Target, the arabinose operon regulatory protein of Enterobacterales: MIEACQYVTNHLASEVKIEEVARHVCLSPSRLAHLFREQMGVNLLRWREDQRVIRAKLLLQTTQEPIASVGREVGYDDQLYFSRVFRKRVGVSPSDFRRRNQDAHDSLAAQTAWPLARSAIS

Starting minibinder: MSEEEEEEEERRRRIRRLRNEIARKMLKQLYQEIRKKIIRNSKSGQIDRRLKLLKRLYREQQLAID

Structure prediction before any mutation:
């Protein structure tokens, strides 16, 4: 399982299919899909989306990369689609998220724990 | 507790430990990648501030994994 997750994160920006990951870890696609859901609690594509969102959040807070560039870096060539996924998962647009967190850092009021790296938050 | 309940609880603990191990590894890898990006791409006056912010965010997220 760790090896499958490492493969996905090493190819985070690409369209990695379950067959490719299964081949890398020497499992059938259906066996990998079953084990991944059982052990990670979500399917592989949802887990990849989670990792893409987590990386995007960090990039938005710690760099000034354009929103479209952040989207492409985490695997979304279409900025509108990236913004839609991000808003669905985070609750605000990427640009609003960046602005909100920059304001918090400027005011020294941001001591909020990030829900980064947790696949099953709450 | 029945023997079946104890076995299922132990299985859940093993799965949780596995998920936490994966989360720590992925977070560390992510931290290292973003650290390199900040150093490479930031103006010299901003590097120290951005690295301190990244380290704080990383630390907070490590503590949240448990």
């Amino acid at each position: 399982m760790i090896e499958a997750c490492q493969y996905v994160t090493n190819h985070l920006a690409s369209e990695v299919k379950i067959e490719e990951v299964a081949r890398h870890v020497c499992l059938s696609p259906s066996r990998l899909a079953h084990l991944f859901r059982e052990q990670m609690g979500v399917n592989l594509l949802r887990w990849r989306e989670d990792q893409r969102v987590i990386r995007a959040k960090l990039l938005l807070q710690t760099t000034q990369e354009p929103i479209a560039s952040v989207g492409r870096e985490v695997g979304y060539d279409d900025q509108l689609y990236f913004s839609r996924v991000f808003r669905k998962r985070v609750g605000v647009s990427p640009s609003d998220f960046r602005r909100r967190n920059q304001d918090a850092h400027d005011s020294l009021a941001a001591q909020t724990a990030w829900p980064l790296a947790r696949s099953a938050i709450s | 507790m029945s023997e079946e309940e104890e076995e299922e609880e132990e299985r859940r603990r093993r799965i949780r430990r596995l998920r936490n191990e994966i989360a720590r590894k992925m977070l560390k890898q992510l931290y290292q990648e973003i650290r390199k990006k900040i150093i490479r791409n930031s103006k010299s006056g901003q590097i120290d501030r951005r690295l301190k912010l990244l380290k704080r965010l990383y630390r907070e997220q490590q503590l949240a994994i448990d």

All structures and effects on binding were determined computationally, not by experiment.

## Variant 1

The changes I15→F, E21→R and Y31→K were made in the binder's first helix. I15 had rested against target Q39 and E21 against target I2, while Y31 had no lasting contact. Following these changes, the binder was predicted to bind more tightly, and it became the parent sequence. F15 reached target E38 as well as Q39, R21 only grazed I2, and K31 stayed clear. The broad aromatic ring may have covered more surface, though no change was tested alone.

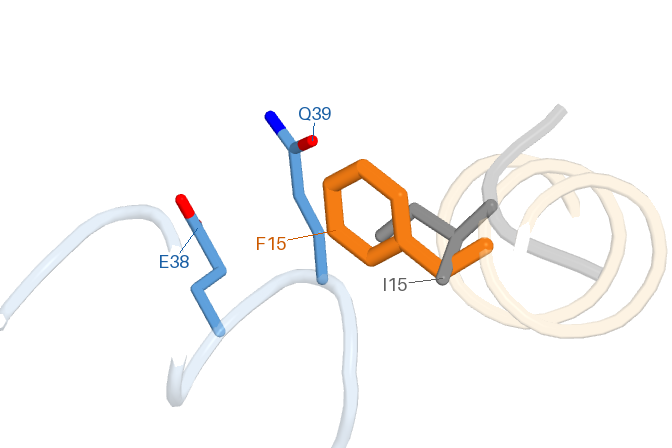
I15→F beside target E38 and Q39, with the old side chain gray, the new one orange and target residues blue. The close-ups each come from a single predicted structure, whose polar contacts are dashed; only those that persist from model to model count as bonds in the text.

## Variant 2

R19→E replaced an arginine that hydrogen-bonded to the backbone of target Q39 and lay against Q39 and M40. L57→F, in the second helix, replaced a leucine touching target L58 and Q61. Under these changes, predicted affinity fell sharply. No reliable complex emerged. Glutamate cannot donate arginine's hydrogen bond, and the ring may have been too bulky.

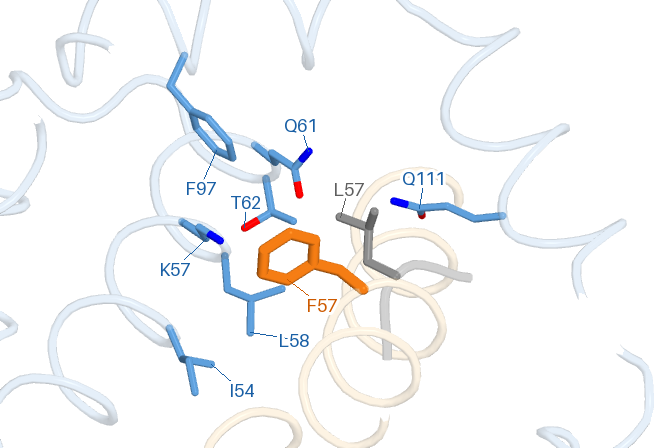
L57→F near target K57, L58, Q61 and T62.

## Variant 3

This variant combined F15→M, L18→I and R50→D. F15 had contacted target E38 and Q39, L18 had contacted M1, I2 and Q39, and R50 had brushed T62, T63 and Q64. Computed affinity stood far below that of the parent sequence. M15 kept only Q39, I18 scarcely reached it, and D50 skimmed T62 and H105. Binder I22 also lost target M1, suggesting that the first helix sat more loosely.

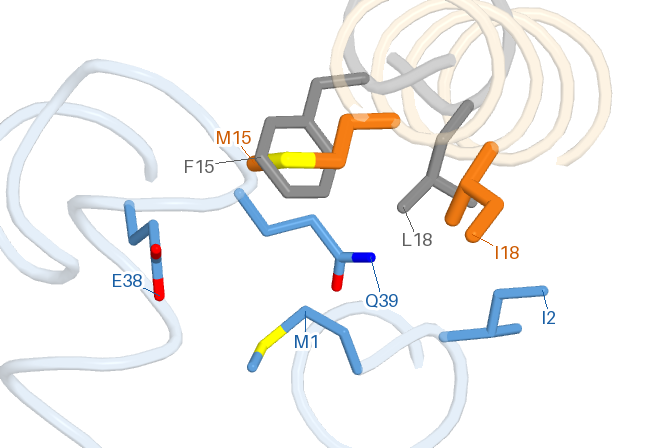
F15→M and L18→I near target M1, I2, E38 and Q39.

## Variant 4

R19→K, I22→L and M26→L altered one face of the first helix. R19 had held target Q39 and M40, I22 had nestled among M1, I2, C5 and M40, and M26 had met Q6, T9 and W47. One would expect this variant to bind much more weakly than the parent sequence. K19 lost the backbone hydrogen bond, L22 kept only I2 and C5, and L26 lost Q6. Binder L18 also lost its contacts, although R50 gained target Q64. Preserving charge and hydrophobicity was apparently not enough without the original shapes.

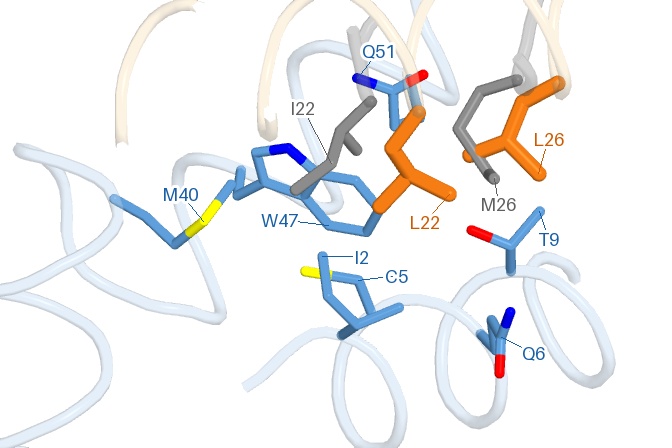
I22→L and M26→L among target I2, C5, Q6, T9, M40 and W47.

## Variant 5

Next came I34→V and S42→A. I34 had leaned on target L58 and L59, while S42, in the binder's loop, had no stable contact. Modelled affinity was neither appreciably raised nor lowered, so the parent sequence was kept. The shorter V34 touched only L59. Binder R50 gained a hydrogen bond to the target T62 backbone and contacts with T63 and Q64, possibly offsetting that loss.

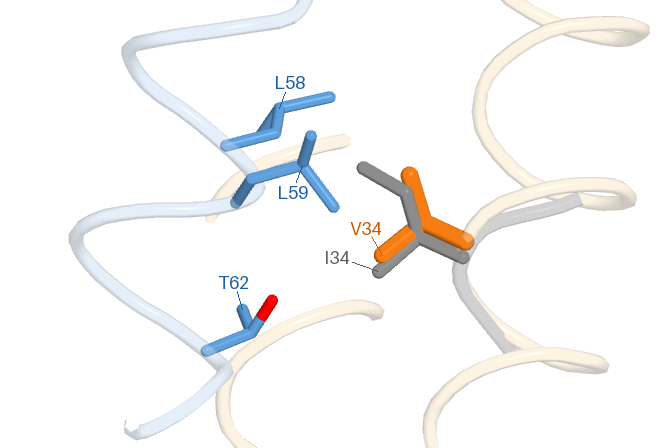
I34→V beside target L58, L59 and T62.

## Variant 6

R19→T, K25→L and R50→Y replaced three basic residues. R19 had bonded to the target Q39 backbone, K25 had lain against I2, and R50 had grazed T62 through Q64. When introduced together, the changes severely impaired predicted binding. The binder could not be placed with confidence. Threonine was probably too short to replace R19, although the other changes may have contributed.

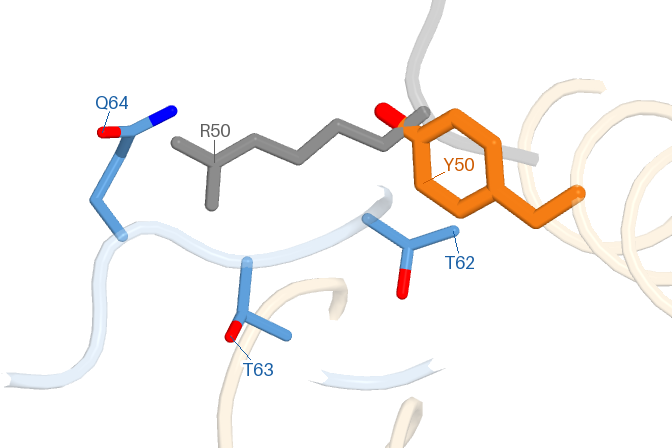
R50→Y near target T62, T63 and Q64, with the variant laid onto the parent's pose.

## Variant 7

The binder received Q29→K and Q61→R. Its Q29 had lightly touched target Q6 and T9, and its Q61 had contacted I121. Following these changes, it was expected to bind far less tightly. No dependable arrangement was found, and the modest original contacts did not explain the loss.

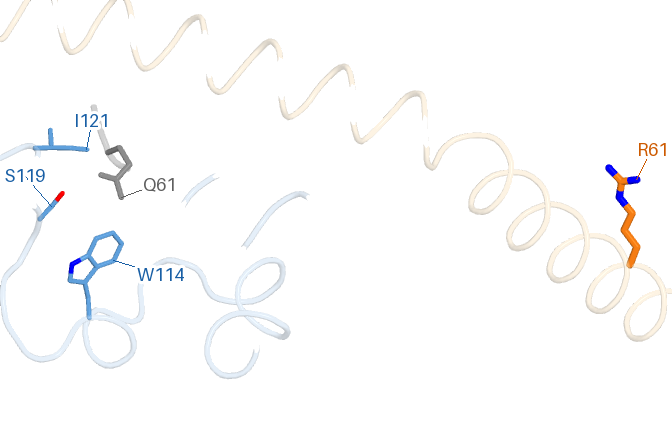
Q61→R near target W114, S119 and I121, with the variant laid onto the parent's pose.

## Variant 8

Here I34→V was paired with Q61→R, at binder positions that had touched target L58 and L59, and I121, respectively. Under this pair, predicted affinity held roughly steady, and neither change was retained. V34 again kept only L59. R61 lay against target K57, where contact between the long side chains may have balanced repulsion between their charges.

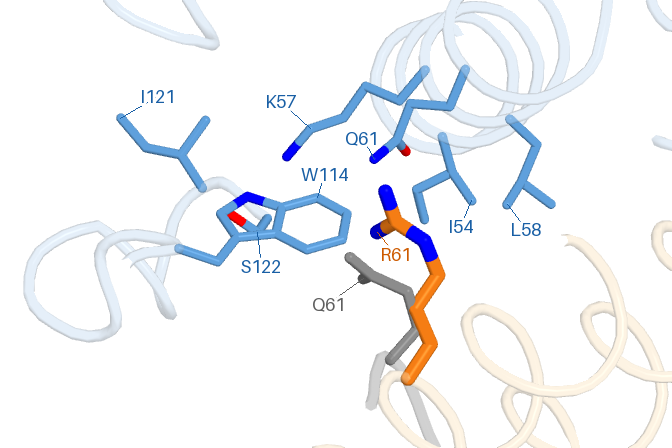
Q61→R near target K57, L58 and I121.

## Variant 9

Q61→R was next combined with Q62→L. Binder Q61 had touched target I121, while Q62 had no persistent contact. Computed affinity stood above that of the parent sequence, and both changes were carried forward. R61 contacted target L58 as well as K57, despite the like charge, and L62 stayed off the target. Leucine may have steadied the second helix, since Q61→R had brought no gain with its earlier partners.

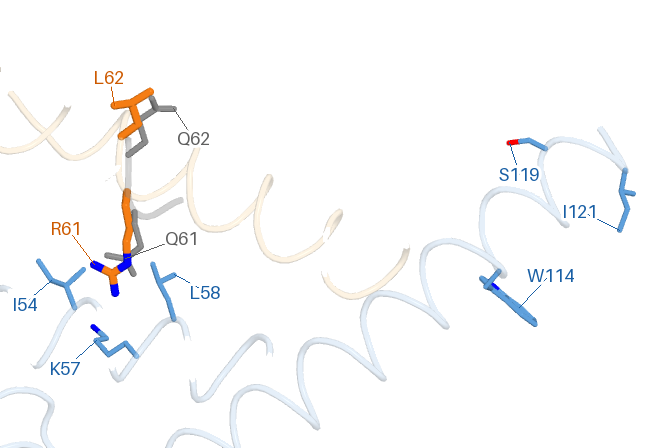
Q61→R and Q62→L near target I54, K57, L58 and I121.

## Variant 10

I22→L, L30→I and L53→W altered three hydrophobic contacts. I22 had touched target M1, I2, C5 and M40, L30 had sat against I54, R55 and L58, and L53 had met T62 and H105. This variant would be expected to bind far more weakly than the parent sequence. Its placement was uncertain. Altered branching at 22 and 30, or tryptophan's bulk, could have spoiled the fit.

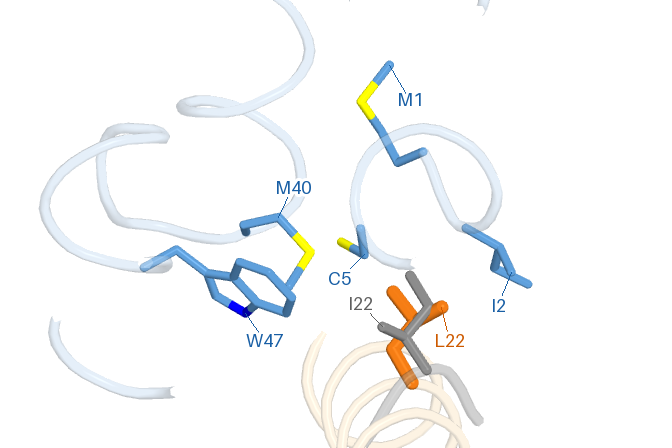
I22→L among target M1, I2, C5, M40 and W47.

## Variant 11

L18→A, L30→G and L54→A removed three leucines. L18 had contacted target M1 and Q39, L30 had contacted I54, R55 and L58, and L54 had contacted T62. Relative to the parent sequence, predicted affinity was greatly lowered. No convincing complex formed. The smaller residues probably buried too little nonpolar surface, and glycine may have destabilized the helix.

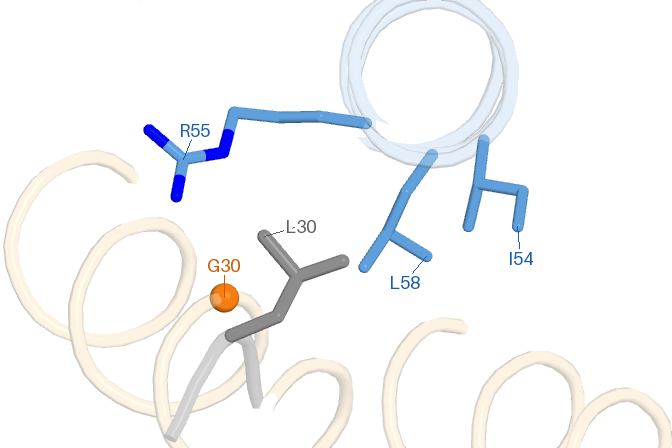
L30→G opposite target I54, R55 and L58.

## Variant 12

This variant carried M26→L and K36→E. M26 had touched target Q6, T9 and W47, while K36 had no regular partner. When introduced, the pair strongly impaired modelled binding. Yet L26 kept all three contacts, and E36 made none. Binder L30 lost target I54, and K37 lay closer against target E73. These small shifts did not explain so large a drop.

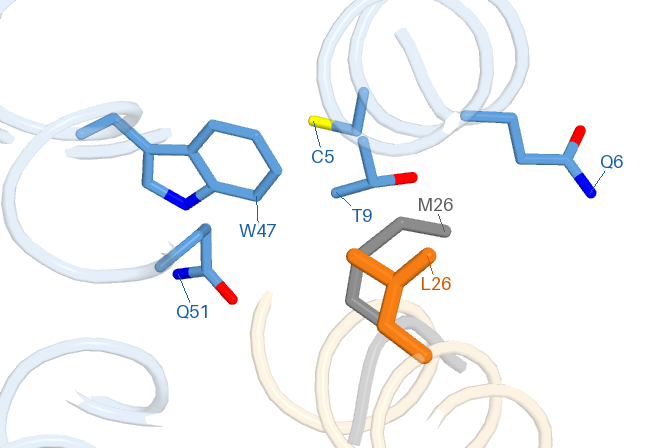
M26→L beside target Q6, T9 and W47.

## Variant 13

R13→L and K25→I were made in the first helix. R13 had no lasting contact, and K25 had rested on target I2 and Q6. Following these changes, the binder was predicted to bind about as tightly as the parent sequence, which was kept. L13 stayed clear and I25 retained I2, suggesting that position 25 needed nonpolar contact more than charge.

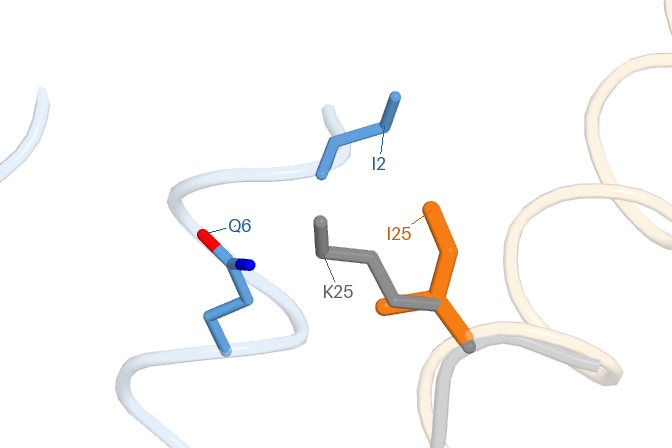
K25→I beside target I2 and Q6.

## Variant 14

Q29→K was paired with L63→A. Q29 had just reached target T9, and L63 had no steady partner. Under these changes, computed affinity stayed about the same, and neither was adopted. K29 hydrogen-bonded to target N10, perhaps gaining little over bonding with water, while A63 made no contact. K29 and R61 coexisted here, so they were not inherently incompatible, despite variant 7.

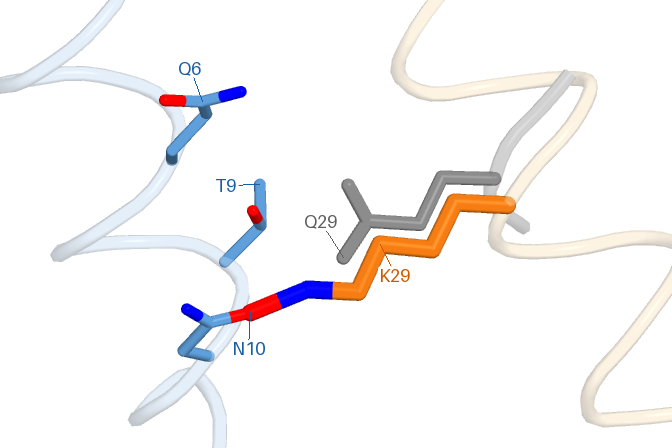
Q29→K near target Q6, T9 and N10.

## Variant 15

S2→N, M26→L and Q29→K were combined. S2 had been free of the target, M26 had met target Q6, T9 and W47, and Q29 had brushed T9. Predicted affinity stood about level with that of the parent sequence, which remained in place. N2 stayed free, L26 lost Q6, and K29 again bonded to N10, while binder L30 lost target I54. Leucine at 26 was thus tolerable here. Either K29 compensated for it, or K36→E had contributed to the drop in variant 12.

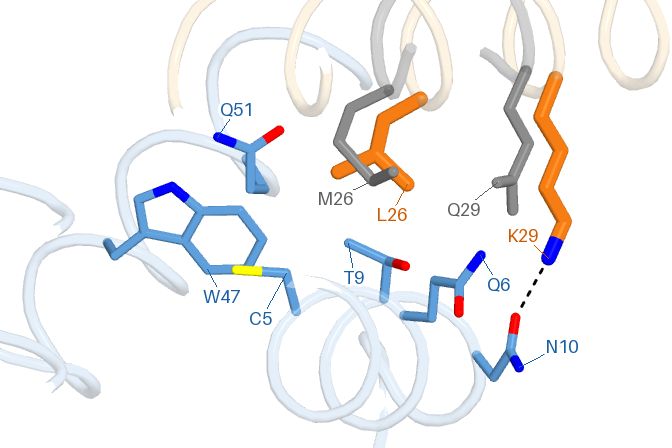
M26→L and Q29→K near target Q6, T9, N10 and W47.

## Variant 16

The changes were E33→D, L53→F and L57→I. E33 had formed a salt bridge with target R55, L53 had touched T62 and H105, and L57 had touched L58 and Q61. One would expect much weaker binding than with the parent sequence. D33 kept the salt bridge, but F53 lost T62 and I57 lost both partners. Binder K37 gained target T63, while L18 lost M1. A poorer fit of the second helix seemed the likeliest cause.

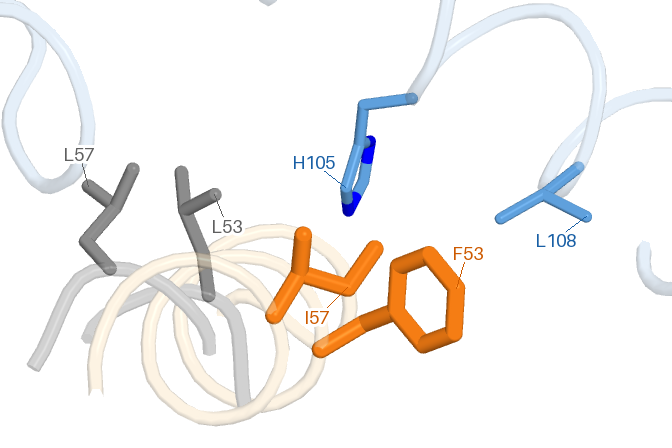
L57→I and L53→F near target H105 and L108, with the parent laid onto the new pose.

## Variant 17

This variant carried L30→R, K37→R and L53→A. L30 had lain against target I54, R55 and L58, and L53 against T62 and H105. K37 had touched L59 and formed salt bridges with E65 and E73. Modelled affinity was lowered drastically. No trustworthy binding position emerged. R30 would have put a positive charge on a largely nonpolar patch beside target R55, and A53 probably left a gap.

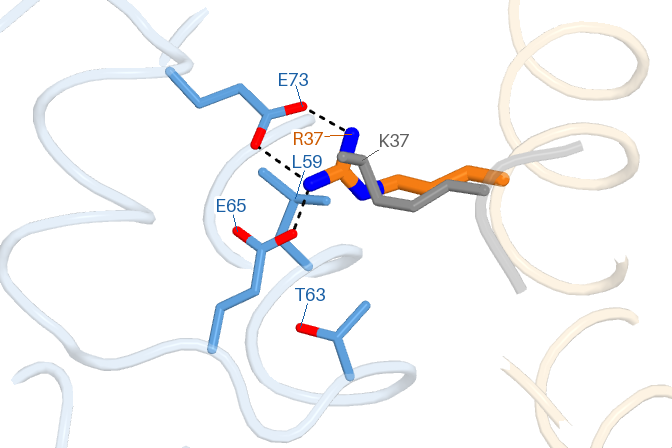
K37→R near target L59, T63, E65 and E73.

## What the predictions favored

The best design was variant 9, which carried I15→F, E21→R, Y31→K, Q61→R and Q62→L and was predicted to bind more tightly than the starting minibinder.

Its sequence: MSEEEEEEEERRRRFRRLRNRIARKMLKQLKQEIRKKIIRNSKSGQIDRRLKLLKRLYRERLLAID

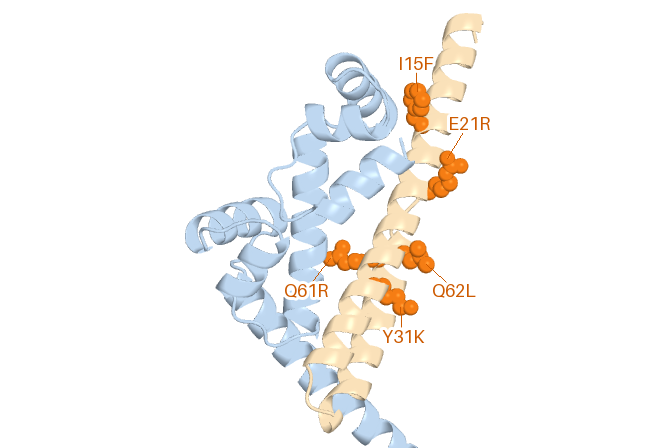
The final complex, with the target pale blue, the binder pale orange and side chains that differ from the start as orange spheres.

The predictions favored closely fitted nonpolar side chains on two target patches. Binder L18, I22 and M26 covered the patch around target M1, I2, C5, M40 and W47, with F15 alongside at E38 and Q39. Binder L30, I34, L53, L54 and L57 covered the patch around target I54, L58, L59 and T62, joined by the long side chain of R61.

Polar contacts completed the interface. Binder R19 donated a hydrogen bond to the target Q39 backbone, and salt bridges joined binder R11 to target E38, binder E33 to target R55, and binder K37 to target E65 and E73.

Binder positions 25, 26, 29 and 34 accepted substitutions in at least some combinations. Every variant that changed 18, 19, 22, 30, 53 or 57 was predicted to bind far more weakly, though none isolated one position. The predictions therefore favored keeping arginine at 19 and avoiding smaller, bulkier, differently branched or charged residues at those nonpolar sites.